The target is a CSD domain-containing protein, with the sequence: MASGTVKWFNAEKGFGFIEQDGGGPDVFVHYSEIKGAGYRELHEGEHVTFDIGQGPKGPQAQNITRG

The starting design is a 93-residue minibinder: SKEEEKERKKQIKLAKKLLKKAEKEIKEPKSEKELRKVAKDIIKNAKEIAKKLKNAPAILAVLEEYEKDEEVGLKMLKDLRAIVKILIKFLRQ

Backbone model:
Amino acid sequence: MASGTVKWFNAEKGFGFIEQDGGGPDVFVHYSEIKGAGYRELHEGEHVTFDIGQGPKGPQAQNITRG
Amino acid sequence: SKEEEKERKKQIKLAKKLLKKAEKEIKEPKSEKELRKVAKDIIKNAKEIAKKLKNAPAILAVLEEYEKDEEVGLKMLKDLRAIVKILIKFLRQ
């Protein structure tokens, strides 16, 4: 379980990057990994928790929960 | 290796130039035509840097999505600015 802050997210294209708490590389996020009903989008500065898994273009954030 | 480190420093300098170009156009937009030219230049050069990175898993794919986009505007340029900042972070390891 990792955590971080959304660095930026483009809701129209459905992707962005998260800056990890405690350092490390920024992590790619796709809108399909955002948990919950409603909007599948994130906002810059939003704190999230997630797993780091393997996606089609390498490591990505998975099972993303706001908060 | 010395060659890899020298190339990485060169790429960081290039990426910083792209960042500066983006910031200048965002601050003082001149025309839609110039904005398109700046955005295309940033995408092209950032892609070349990203192709050489082994630790930048999705940056190239993201840049390719922006390259396909026919609507070029201030929002895209701001996104490209953010992407170039991320690219610089990856180059610094």
């Amino acid at each position: 379980m990792a955590s971080g802050t959304v660095k930026w997210f483009n809701a129209e294209k459905g992707f962005g990057f998260i800056e990890q708490d405690g350092g490390g590389p920024d992590v790619f996020v796709h809108y399909s990994e955002i948990k919950g009903a409603g909007y599948r989008e994130l906002h810059e500065g939003e704190h999230v928790t997630f797993d780091i898994g393997q996606g089609p273009k390498g490591p990505q954030a998975q099972n993303i929960t706001r908060g | 290796s010395k060659e890899e480190e020298k190339e990485r420093k060169k790429q960081i300098k290039l990426a910083k130039k792209l960042l500066k170009k983006a910031e200048k156009e965002i601050k003082e937009p001149k025309s839609e035509k110039e904005l398109r030219k700046v955005a295309k230049d940033i995408i092209k050069n950032a892609k070349e840097i990203a192709k050489k990175l082994k630790n930048a898993p999705a940056i190239l794919a993201v840049l390719e999505e922006y390259e396909k986009d026919e609507e070029v505007g201030l929002k895209m340029l701001k996104d490209l600015r953010a992407i170039v900042k991320i690219l610089i972070k990856f180059l610094r390891q």

The site lies across the target's strands, where the aromatic residues W8, F15, F17 and F28 are bordered by polar N10, acidic E19 and D26, and the lysines K7, K13 and K57. The binder covers it with helices 3 and 4. All structures and outcomes here are computed rather than measured, so each statement about binding is a prediction from a modelled interface.

## Round 1: K75L

K75L, in helix 4, leaves the design about as likely to bind, by the model. The lysine only grazes target N10, and the leucine makes no lasting contact. The starting design stays.

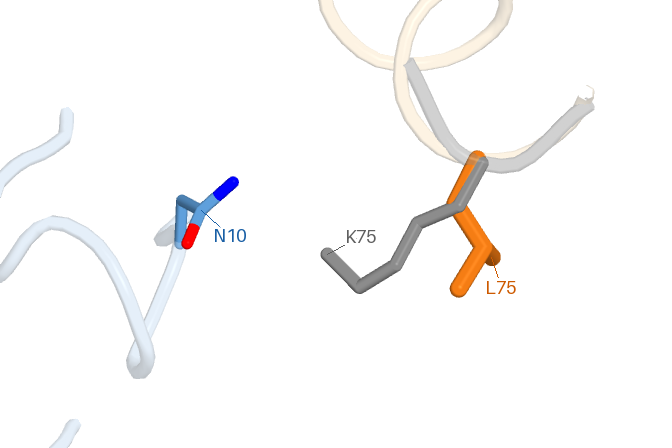
K75L near target N10, with the old side chain in gray, the new one in orange and target residues in blue. The close-ups each come from a single predicted structure, whose polar contacts are dashed; the text counts only contacts that most of the models share.

## Round 2: I59E+I86V

With I59E+I86V, predicted binding becomes far less likely. In helix 3, E59 presses against target F17 and brings its negative charge close to target D26. In helix 4, the shorter V86 loses its packing on target F17 and hardly reaches K7. The pose also shifts. Repulsion and lost packing could both contribute, and neither mutation is kept.

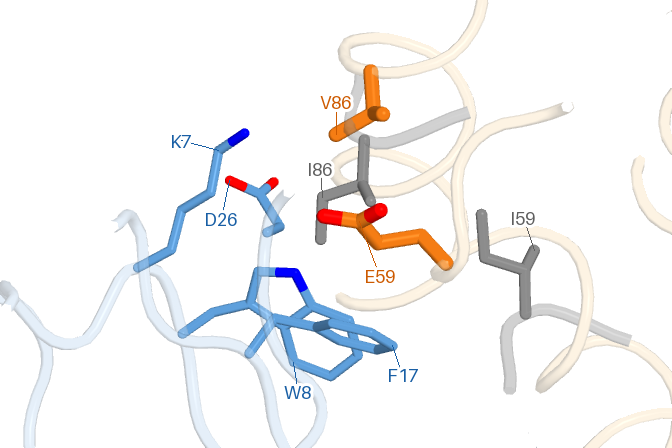
I59E+I86V with target K7, W8, F17 and D26.

## Round 3: P57S+A61Y

P57S+A61Y, both in helix 3, makes the design more likely to bind, by the model. S57 rests against target K57, as the proline did. Y61 retains the alanine's contact with that lysine and also reaches target F15 and F28. Elsewhere, binder V62 gains target W8, while binder F90 loses its packing on target P25 and D26. Added aromatic packing is a plausible cause, though neither mutation is tested alone. The pair becomes part of the best design so far.

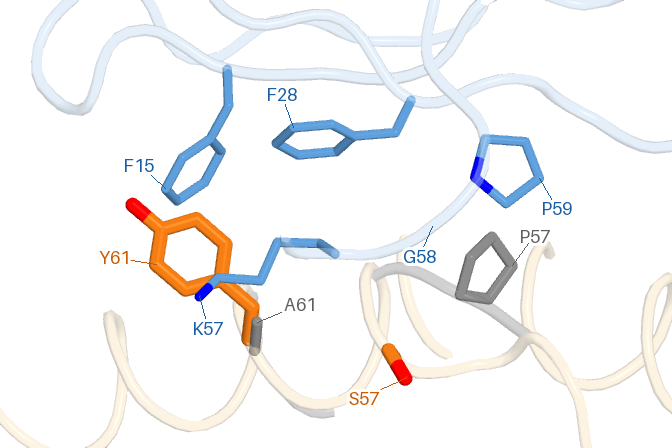
P57S+A61Y with target F15, F28, K57, G58 and P59.

## Round 4: F90R

The model finds binding about equally likely with F90R. This helix 4 phenylalanine now only brushes target D26, and the arginine finds no steady partner. A few contacts change elsewhere, including loss of the salt bridge from binder K89 to target E19. F90 stays.

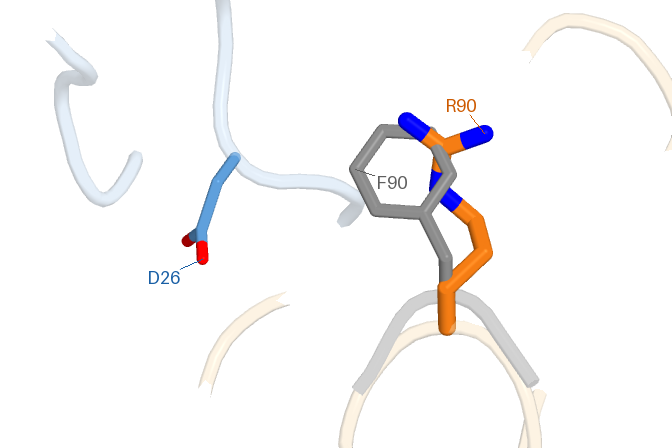
F90R beside target D26.

## Round 5: A58W

A58W raises the modelled likelihood of binding. The helix 3 alanine touches target F17 and F28 and shares a backbone hydrogen bond with target K57. Tryptophan gives up that bond and F17 but keeps F28, spreads over target G55, P56, K57, G58 and Q60, and hydrogen-bonds to the backbone of target G58 and P59. Its broad ring probably suits a loop whose glycines leave the main chain accessible. The mutation is carried forward.

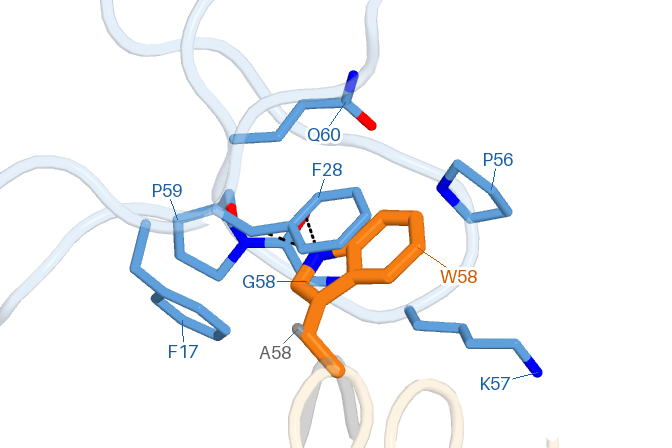
A58W with target F17, F28 and P56 through Q60.

## Round 6: D79V

After D79V, the design is less likely to bind, by the model. The helix 4 aspartate packs against target W8 and hydrogen-bonds to both W8 and N10. Valine preserves the packing but cannot form those bonds, and binder A82 also loses target W8. This edge of the aromatic patch appears to need a polar partner, and D79 is retained.

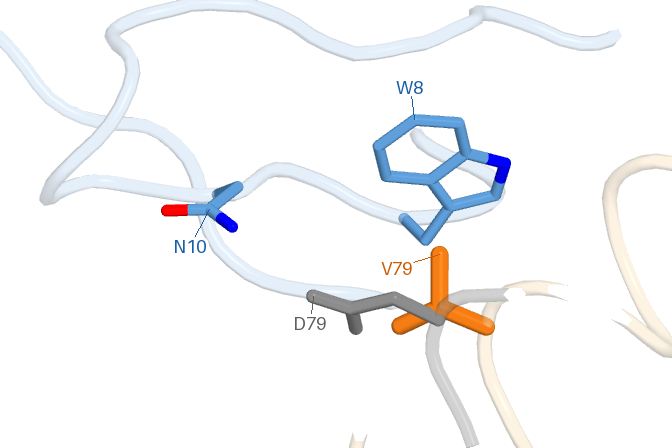
D79V with target W8 and N10.

## Round 7: S57D

S57D makes no appreciable difference to the prediction. Aspartate lies against target K57 just as serine does, and despite the opposite charges, no salt bridge appears. The best design so far keeps S57.

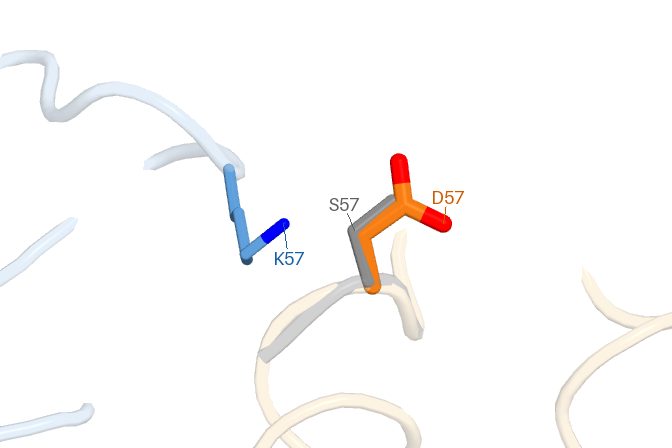
S57D beside target K57.

## Round 8: W58N+K75L

W58N+K75L lowers the predicted chance of binding and is set aside. N58 still touches target F28 and K57 and hydrogen-bonds to the target backbone, but no longer covers G55, P56, G58 or Q60. L75 again has no stable contact. Since K75L alone changed little in the starting design, losing the tryptophan is the likelier cause.

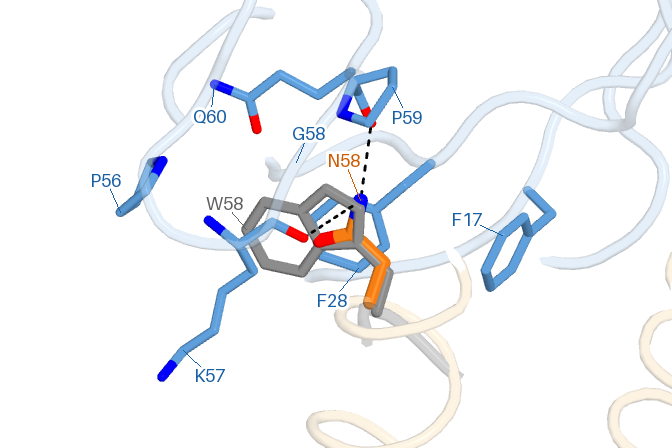
W58N with target F17, F28 and P56 through Q60.

## Round 9: W58Q+E65Q

By the model, a design carrying W58Q+E65Q is less likely to bind. Q58 hydrogen-bonds to the backbone of target K57, G58 and P59, yet loses packing on G55, P56 and Q60. In helix 3, Q65 stays against target F15 but lacks the glutamate's backbone hydrogen bond to target K13. Hydrogen bonds at binder position 58 may not replace a large ring, although E65Q could share the cost. Both are dropped.

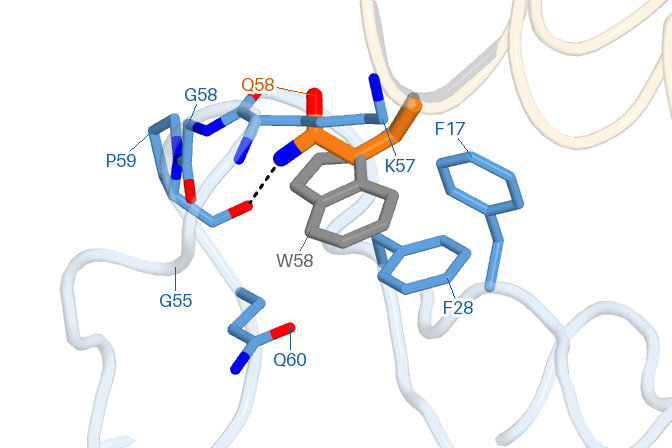
W58Q with target F17, F28, G55 and K57 through Q60.

## Round 10: F90R

Tried again with binder W58 present, F90R leaves the predicted likelihood of binding much the same. Arginine replaces a faint contact with target D26 by a hydrogen bond to its backbone. That bond seems to add little, and the mutation is not adopted.

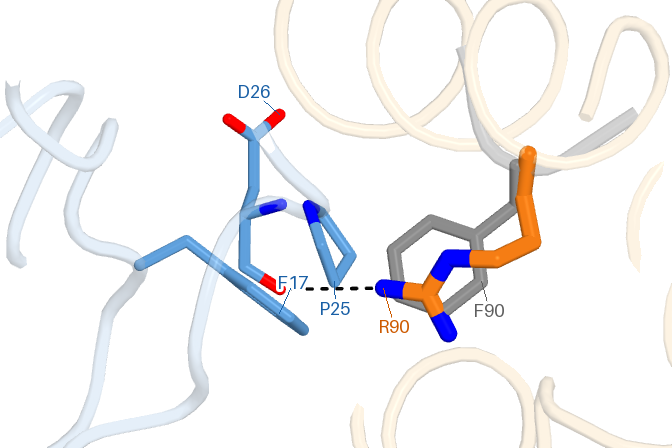
F90R with target F17, P25 and D26.

## Round 11: E28N

With E28N, the design is neither more nor less likely to bind, by the model. This binder loop position has no steady contact with the target in either form, and it remains glutamate.

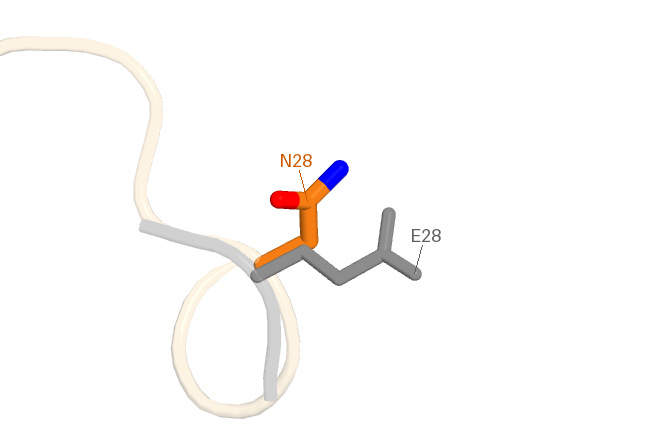
E28N, with no target residue near enough to draw.

## Round 12: V72D

The prediction also holds level for V72D. Neither valine nor aspartate engages the target from this binder loop, which probably explains why the added charge is tolerated. The best design so far is unchanged.

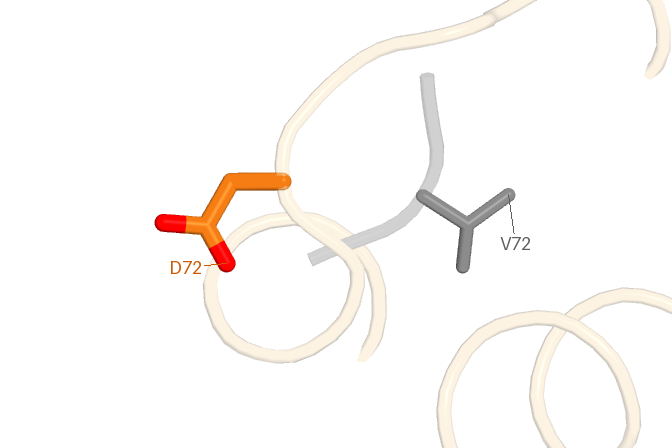
V72D, with the old binder laid onto the new pose and no target residue near enough to draw.

## Round 13: Y61M

Y61M gives a design about as likely to bind in the model. Methionine meets the same target residues as tyrosine: F15, F28 and K57. This suggests that reach and nonpolar surface matter more here than an aromatic ring. Y61 is retained.

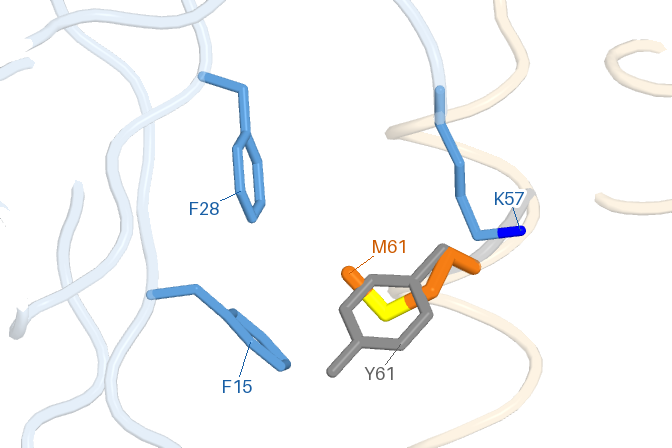
Y61M with target F15, F28 and K57.

## Round 14: Y66L

Binding is more likely, by the model, with Y66L. The helix 3 tyrosine lies against target W8, K13 and F15 and hydrogen-bonds to N10, whereas leucine only skims N10. These local losses do not explain the gain. However, binder I59, V62 and I83 all acquire packing on target F17, so the smaller side chain may let both helices settle more closely there. L66 joins the best design so far.

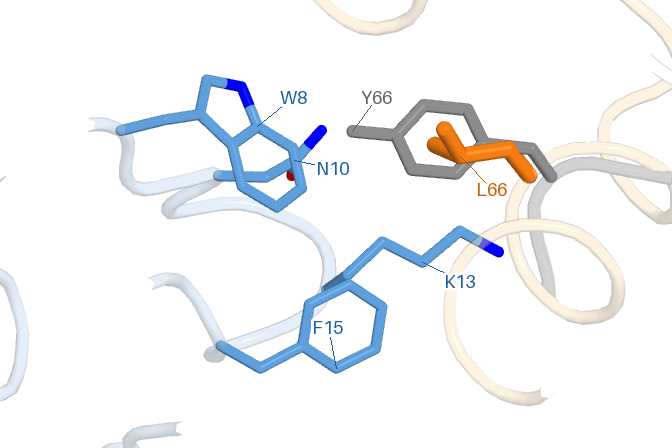
Y66L with target W8, N10, K13 and F15.

## Round 15: I86Q

I86Q makes predicted binding less likely. Glutamine keeps target F17 and trades the isoleucine's contact with target K7 for packing and a hydrogen bond on target D26. Meanwhile, binder I59 and V62 lose target F17, and binder K89 loses its hydrogen bond to the backbone of target G24. The new polar contact apparently fails to repay these losses, so I86 stays.

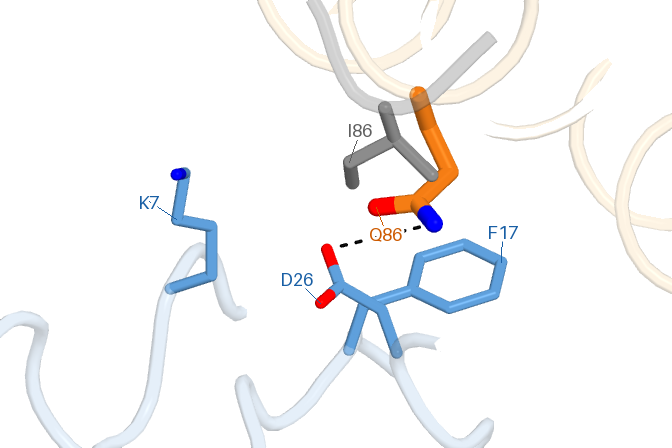
I86Q with target K7, F17 and D26.

## Round 16: W58E+E65G

W58E+E65G leaves the design far less likely to bind, by the model. E58 touches target F17, F28, K57 and G58, but lacks the tryptophan's hydrogen bonds and wider coverage. G65 keeps the backbone hydrogen bond to target K13 while losing target F15, and glycine may also destabilize the helix. Binder D69 additionally ends up near the like-charged target E12. The two mutations' effects cannot be separated, and neither is kept.

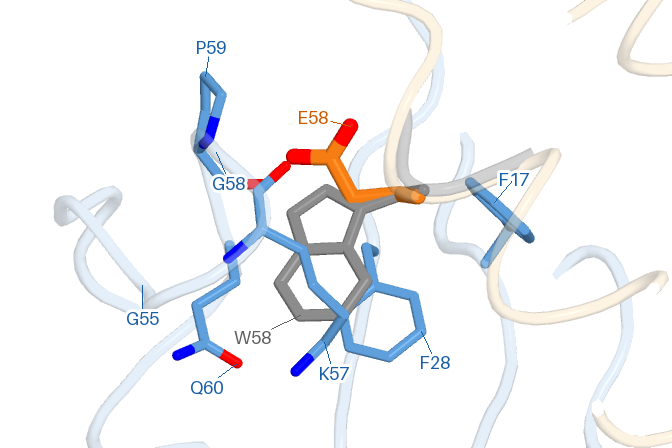
W58E with target F17, F28, G55 and K57 through Q60.

## The final design and the target's preferences

The best design overall, from round 14, carries P57S+A58W+A61Y+Y66L. By the model, it is far more likely to bind than the starting design, and its interface is predicted with confidence.

Its sequence is: SKEEEKERKKQIKLAKKLLKKAEKEIKEPKSEKELRKVAKDIIKNAKEIAKKLKNASWILYVLEELEKDEEVGLKMLKDLRAIVKILIKFLRQ

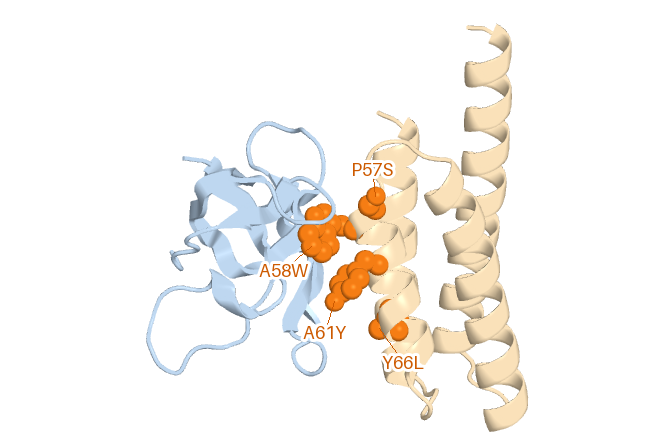
The final complex, with the target in pale blue, the binder in pale orange and the side chains of P57S+A58W+A61Y+Y66L as orange spheres.

The predictions favor broad nonpolar coverage of the target's aromatic face. On binder helix 3, that means tryptophan at 58 against target F28 and the G55 to Q60 segment, tyrosine or methionine at 61, and V62 among all four aromatic residues. Binder I59, I83 and I86 gather around target F17. Larger is not always better, since leucine is preferred to tyrosine at binder position 66.

Around this core, the favored design has polar partners: binder D79 hydrogen-bonds to target W8 and N10, and binder E65 meets target K13 and F15. Binder D69 forms a salt bridge with target K13, and binder K89 with target E19 and D26, although neither position is varied. The single substitutions tried at binder positions 28, 57, 72, 75 and 90 matter little.

The predictions argue against valine at binder position 79 and glutamine at 86. On the less direct evidence of paired mutations, they also discourage smaller polar residues at 58, glycine at 65, and an acid at 59, near target D26, combined with a shorter side chain at 86.